# Swapping side chains in a nanobody against a Nudix hydrolase domain

The target was a Nudix hydrolase domain-containing protein from the Bacteroidota/Chlorobiota group: MLSNDSIQHGYPRQTIHAAGGVVTYGQGSKQRLLIMFRRGVWDLPKGKVDPGETWAEAAIREVVEETGIAPPVICESIGLTQHQYHLDGQAIDKTTHWYWMEASLEELGQPQTEEGITELQWVSLREAHSLVGFDNLRLVLDAFGQKKWGDELITP

The starting nanobody, numbered sequentially like the target: QVQLQESGGGLVMTGGSLRLSCAVSGRTFGLLGAAWFRQAPGKEREFVSGMSFEDGSTYSADSVKDRFTISRDKTKNTVYLQMNSLKPEDTAVYYCAATQLSLERYLSNERYINYWGQGTQVTVSS

The predicted pose of the binder on its target:
């Protein structure tokens, strides 16, 4: 016999994991970050984690796939962001795992146009912060700029 | 920052064997896989064999899977390719490769390789 608590909490929730990152080249005032223009807004490279991948593996793969650059090297875990949305009446909890990664070159790249990515830019941290189209990305950029490394939810 | 140094190449007769070694040094933290690729004269570089460091799974191209074996000695930080029953078509420069990715579809695709060795020549004479 199931408890009343388990019946009341049996409402299905779906969790989706994604990973991505702040991809840098250079140091100090010459440091640049890779941003991408996706469906009308500036975004950081990220995507869903595939079966069998760690979060870090997915972050590297998504950078390569979405931007066409050589695989970057993980430097630090920045943390995670979460948001909710509904799809077909289903509540979706999306957790994105963010990493700082270094590129070997400041490449022009090849945007993944079938995913709606039409432009890539290497910009300063200040420019990226101004350009990205979502508040949660500004939180990621703030944590990166403040060198706040961790595996926890990124907060103001 | 990661260096890969191949050794063990050379001239061998058809039907012979060679064992290639790849010494891995430097900042190796985060590497999750290694592979061997080869490039014959006039051809594109192709996948030969790969290994996940996560679970020890190995993968080989169909053309070599019954003859070549990849292995690793963790204590020496060295990856090997045992090549048996060598044929003239195995003549190529063999490259060691290392990556931060562990799955077969990444180990077998040079697009996802972070580090390359300089290569070692294997020549199989008739």
């Amino acid at each position: 016999m199931l408890s009343n608590d388990s019946i009341q909490h049996g409402y299905p929730r779906q969790t989706i994991h994604a990973a991505g990152g702040v991809v840098t080249y250079g140091q100090g005032s010459k440091q640049r970050l890779l941003i991408m223009f996706r469906r009308g807004v500036w975004d950081l490279p990220k995507g869903k984690v595939d079966p069998g991948e760690t979060w870090a593996e997915a972050a590297i793969r998504e950078v390569v796939e979405e931007t066409g650059i050589a695989p970057p090297v993980i430097c630090e875990s920045i943390g995670l962001t979460q948001h909710q949305y509904h799809l077909d009446g289903q509540a979706i909890d999306k957790t994105t795992h963010w990493y700082w990664m270094e590129a070997s070159l400041e490449e022009l790249g090849q945007p993944q146009t079938e995913e709606g990515i039409t432009e890539l830019q290497w910009v300063s941290l200040r420019e990226a912060h101004s350009l990205v189209g979502f508040d949660n990305l500004r939180l990621v950029l703030d944590a990166f700029g403040q060198k706040k490394w961790g595996d926890e939810l990124i907060t103001p | 920052q990661v260096q890969l140094q191949e050794s063990g190449g050379g001239l061998v007769m058809t039907g012979g064997s060679l064992r290639l070694s790849c010494a891995v040094s430097g900042r190796t933290f985060g590497l999750l896989g290694a592979a061997w690729f080869r490039q014959a004269p006039g051809k594109e570089r192709e996948f030969v064999s790969g290994m996940s460091f996560e679970d020890g799974s190995t993968y080989s191209a169909d053309s070599v899977k019954d003859r070549f074996t990849i292995s690793r000695d963790k204590t020496k930080n060295t990856v090997y390719l045992q090549m048996n029953s060598l044929k003239p078509e195995d003549t190529a420069v063999y490259y060691c490769a290392a990556t931060q990715l562990s799955l077969e579809r990444y180990l077998s695709n040079e697009r996802y390789i972070n580090y390359w060795g300089q290569g070692t020549q294997v020549t199989v004479s008739s």

All structures and binding effects here came from computer prediction, not from lab experiments.

1. The first mutant put threonine in place of the nanobody's Gln100, a CDR3 residue resting against the target's Ile60 and Val73. The predicted verdict was a large loss of affinity, so the starting sequence remained the working design. No reliable binding pose emerged, perhaps because short, branched threonine could not match glutamine's reach.

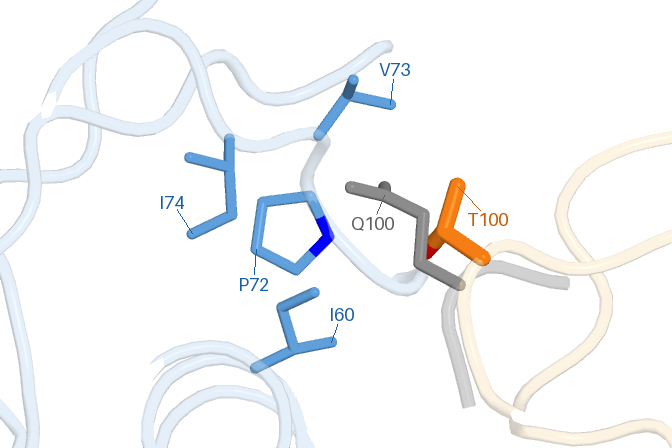
Threonine in place of Gln100 near Ile60 and Val73, with the old side chain gray, the new one orange and target residues blue. These views use one predicted model apiece and draw its polar contacts as dashes; the text goes by what most predictions agree on, which may be fewer bonds.

2. Serine went in place of Arg111, which lay against the target's Val64 and hydrogen-bonded to its backbone. The swap was predicted to weaken binding greatly and was dropped. The model found no convincing pose; serine was probably too short to do either job.

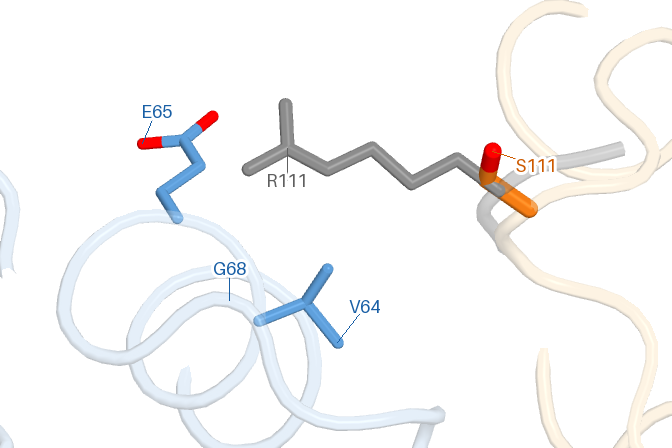
Serine in place of Arg111, beside target residues Val64, Glu65 and Gly68.

3. Next came glycine in place of Asn114, which touched the target's Pro71 and hydrogen-bonded to its backbone. With this swap, the nanobody was expected to grip more loosely than the working design, which stayed. The pose became uncertain. Glycine likely gave up the side-chain contact while making the loop floppier.

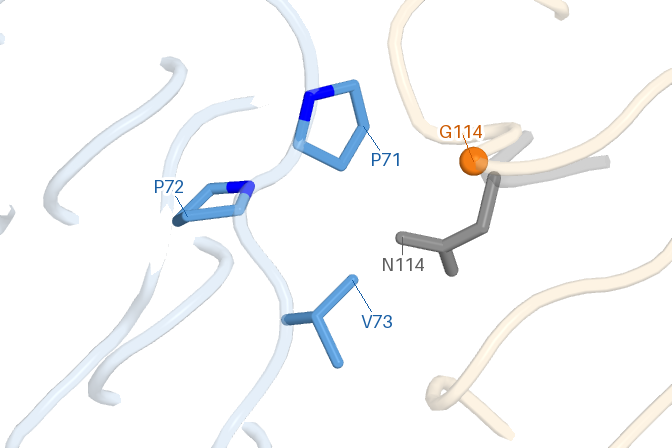
Glycine in place of Asn114, beside target residues Pro71, Pro72 and Val73.

4. Methionine went in place of Leu101, which sat against Glu57 and Ile60 on a target helix. For predicted binding, this was beneficial, and the mutant became the working design. Methionine kept both contacts, its flexible chain perhaps letting the loop settle differently. Arg105 gained a hydrogen bond to the target's Pro51 backbone and Asn114 reached Val73, while Gln100 left Ile60 and Tyr112 lost a hydrogen bond to Glu65.

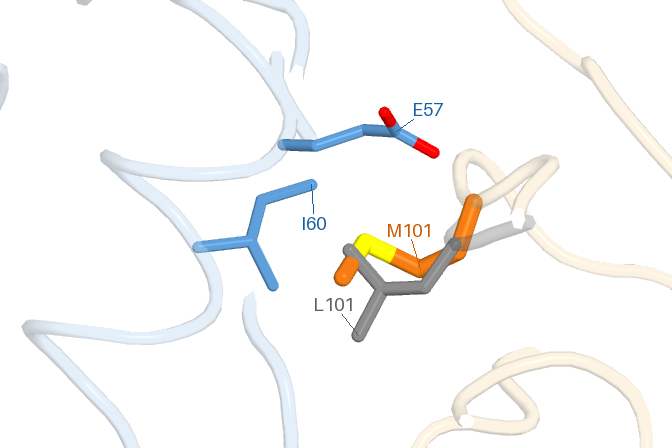
Methionine in place of Leu101, beside target residues Glu57 and Ile60.

5. This mutant combined phenylalanine in place of Tyr106 with arginine in place of Tyr115. Tyr106 had nestled against the target's Glu53 and Arg61, hydrogen-bonding to both, while Tyr115 only grazed Val73. The computed result was sharply reduced affinity, and neither swap was kept. There was no dependable pose. Losing Tyr106's hydroxyl was a plausible cause, but the new charge at 115 could also have mattered.

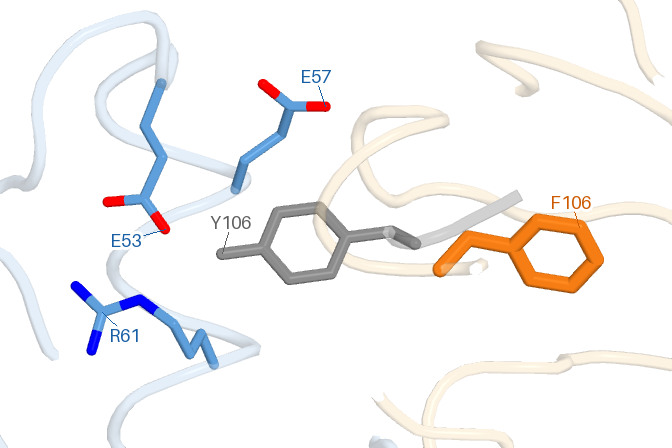
Phenylalanine in place of Tyr106, laid onto the earlier design's pose, with target residues Glu53, Glu57 and Arg61.

6. Asparagine went in place of Tyr112, which lay across the target's Arg61 and Val64. The swap greatly weakened predicted binding and was discarded. The nanobody could not be placed with confidence, suggesting that a small amide was a poor substitute for a broad ring on this helix.

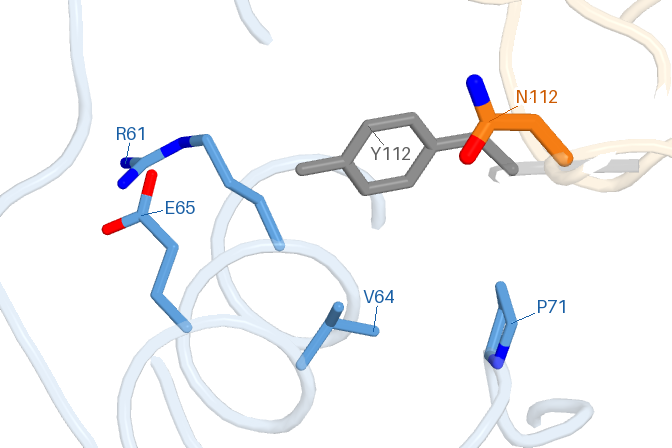
Asparagine in place of Tyr112, near target residues Arg61, Val64 and Glu65.

7. Two swaps came together around CDR1: lysine in place of Leu32 and serine in place of Ala34. Neither old residue touched the target consistently in the working design. The mutant was predicted to hold on more tightly and became the working design. The new residues made no lasting contacts either, so contacts did not explain the gain, and neither swap could be credited alone.

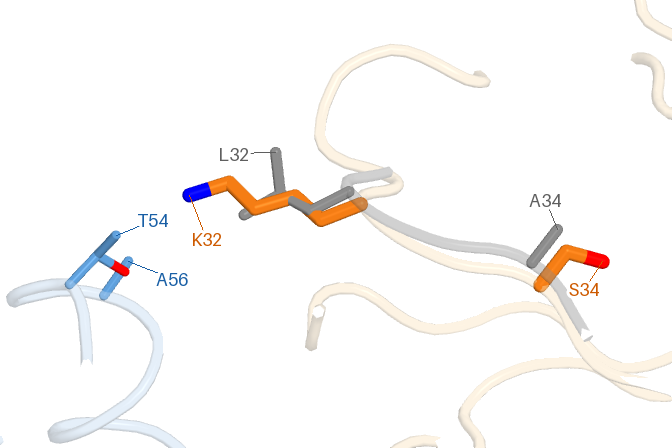
Lysine in place of Leu32 and serine in place of Ala34, with target residues Thr54 and Ala56.

8. Threonine in place of Lys32 was paired with isoleucine in place of Gln100. Lys32 had no regular partner, while Gln100 now touched the target's Val73 and Ile74 and hydrogen-bonded to Ile74's backbone. For modelled binding, the pair was highly detrimental and was dropped. No trustworthy pose remained. Isoleucine's side chain cannot hydrogen-bond, which may have mattered, though the swap at 32 could share the blame.

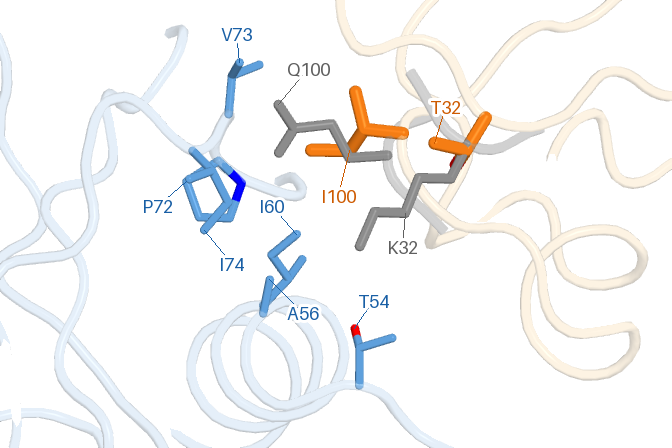
Isoleucine in place of Gln100 and threonine in place of Lys32, with target residues including Ala56, Val73 and Ile74.

9. Histidine went in place of Gln100, still bonded to the target's Ile74, and isoleucine in place of Arg105, which only brushed Asp50, Pro51 and Glu53. The prediction was reduced affinity, so the working design stood. Histidine touched Val73 but not Ile74, isoleucine found no stable partner, and Asn114 slipped off Val73. Either swap could have been responsible.

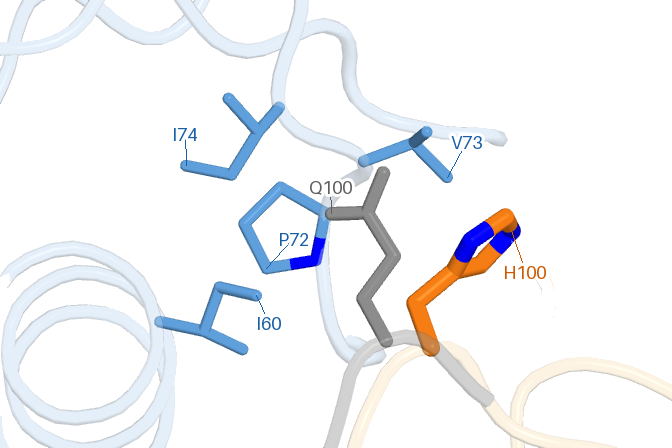
Histidine in place of Gln100, near target residues Pro72, Val73 and Ile74.

10. Isoleucine in place of Arg105 was then tried alone, at the same glancing contact with the target's Asp50, Pro51 and Glu53. It was predicted to weaken binding greatly, a larger loss than with histidine alongside, and was discarded. Isoleucine again made no consistent contact. Positive charge near this acidic patch may have mattered more than the light contacts suggested.

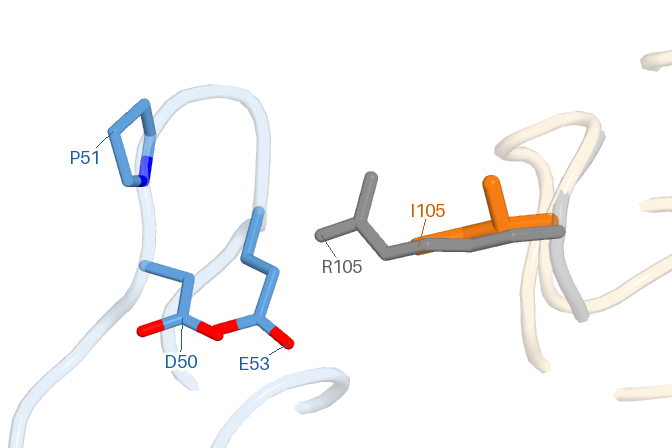
Isoleucine in place of Arg105, near target residues Asp50, Pro51 and Glu53.

11. Glutamine went in place of Asn114, which by now touched the target's Val73 and hydrogen-bonded to the backbones of Pro71 and Pro72. The nanobody's predicted grip tightened, and this mutant became the working design. Glutamine kept the Pro72 bond and Val73 contact, and leaned on Pro71 instead of bonding to it. Its extra carbon probably suited this nonpolar patch while preserving the amide.

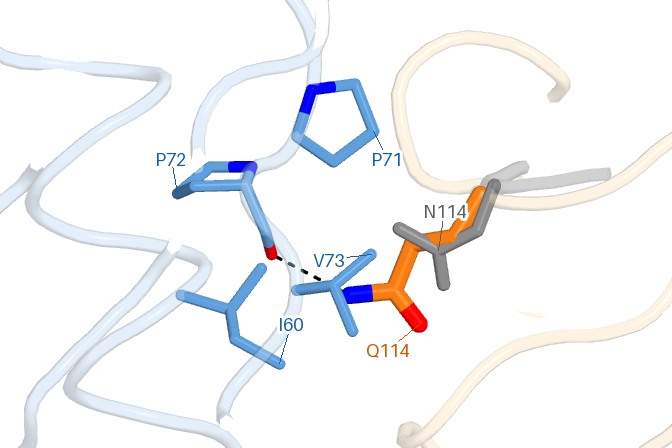
Glutamine in place of Asn114, beside target residues Pro71, Pro72 and Val73.

12. Threonine went in place of Tyr112, the ring covering the target's Arg61 and Val64. For binding, this was computed to be very harmful, and it was dropped. Threonine merely skimmed Pro71. Ser102 and Leu103 lost hydrogen bonds to the target's Glu57, and Leu103 left Glu53. New contacts, including a Lys32 salt bridge to Glu57 and Phe29 against Cys75, did not compensate. As with asparagine, the side chain seemed too small.

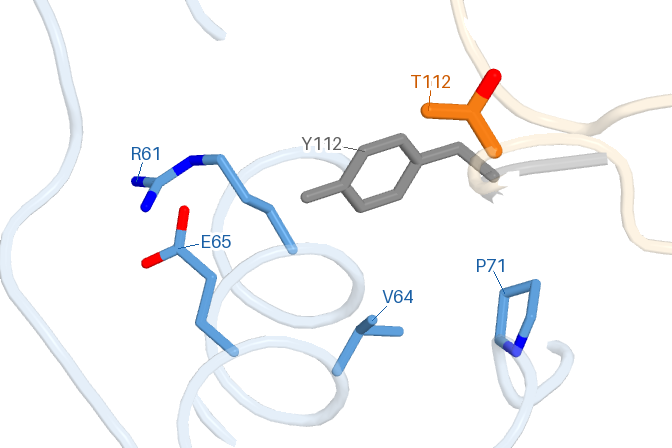
Threonine in place of Tyr112, near target residues Arg61, Val64 and Pro71.

13. This mutant had alanine in place of Leu103 and, again, threonine in place of Tyr112. Leu103 had rested on the target's Glu53, its own backbone bonding to Glu57, while Tyr112 covered Arg61 and Val64. The forecast was much lower affinity, and both swaps were discarded. Alanine scarcely reached Glu57, threonine only brushed Pro71, and Arg111 came off Val64. Arg105 formed a salt bridge with Asp50 but neared the like-charged Arg61. Threonine alone had already been costly, so alanine's effect stayed unclear.

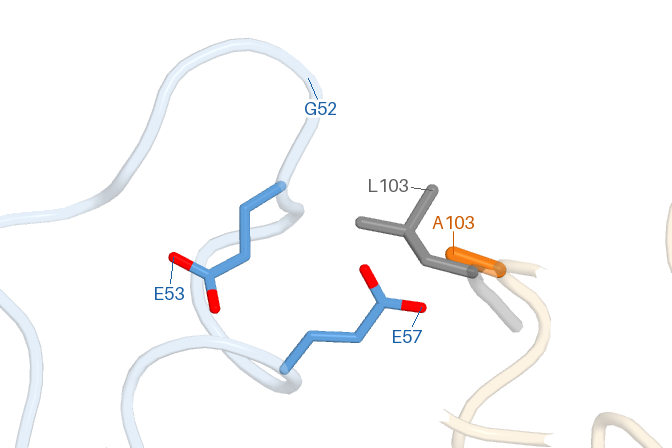
Alanine in place of Leu103, near target residues Gly52, Glu53 and Glu57.

14. Lysine went in place of Arg105, which now formed a salt bridge with the target's Glu53. The swap left predicted binding about the same, and the working design kept arginine. Lysine made no persistent contact. Set beside the isoleucine result, this suggested that positive charge counted for more than a particular salt bridge.

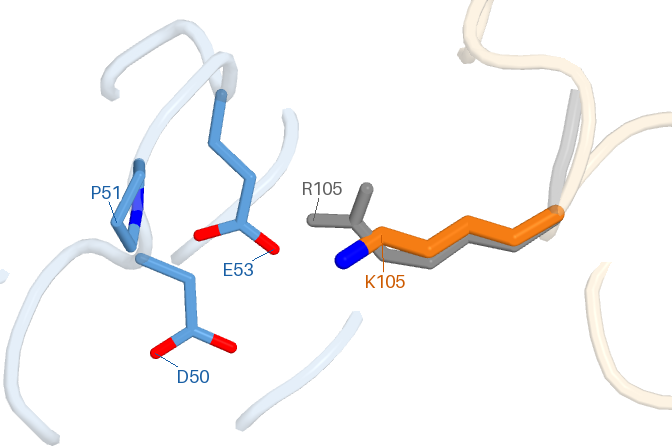
Lysine in place of Arg105, near target residues Asp50, Pro51 and Glu53.

15. Tyrosine went in place of Arg111, still touching the target's Val64 and bonded to its backbone. The nanobody was expected to grip far more loosely, and the swap was dropped. Tyrosine stayed against Val64 but bonded to Gly68's backbone instead. Together with serine, this hinted that arginine's charge or its bond to Val64 mattered, and bulk was not enough.

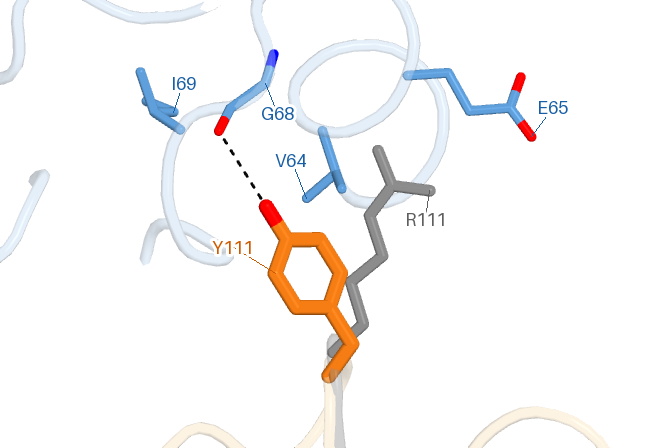
Tyrosine in place of Arg111, near target residues Val64 and Gly68.

The best design overall was mutant 11, carrying Lys32, Ser34, Met101 and Gln114. It had a confidently modelled interface and was predicted to bind far better than the start.

Its sequence was: QVQLQESGGGLVMTGGSLRLSCAVSGRTFGLKGSAWFRQAPGKEREFVSGMSFEDGSTYSADSVKDRFTISRDKTKNTVYLQMNSLKPEDTAVYYCAATQMSLERYLSNERYIQYWGQGTQVTVSS

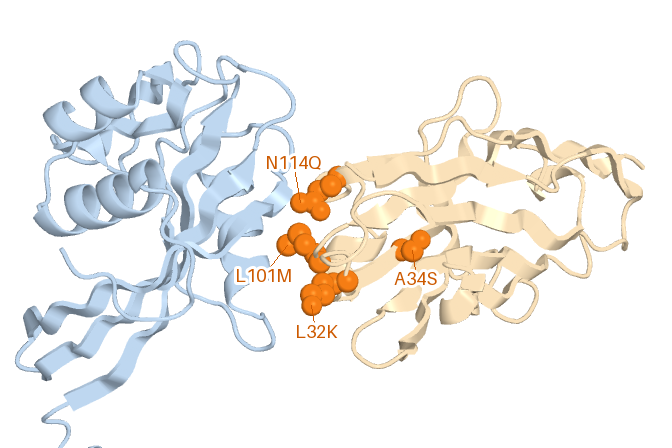
The final complex, target pale blue and nanobody pale orange, with side chains that differ from the start as orange spheres.

For this target, the predictions favored a CDR3 lying along the helix from Glu57 to Val64. They preferred flexible methionine at nanobody position 101, against Glu57, Ile60 and Arg61, a broad tyrosine ring at 112 over Arg61 and Val64, and arginine at 111 for Val64's backbone. Ser102, Leu103 and Tyr106 supplied hydrogen bonds around the target's Glu53, Glu57 and Arg61, though none was changed alone.

Beside the helix, the target's Pro71 to Ile74 stretch suited glutamines at 100 and 114, which could both cover nonpolar surface and bond to backbone. The acidic patch at Asp50 and Glu53 favored a positive residue at 105, and Lys32 with Ser34 helped as a pair without steady contact. The predictions argued against shortening the side chains at 100, 111, 112 or 114, and against tyrosine at 111 or isoleucine at 105.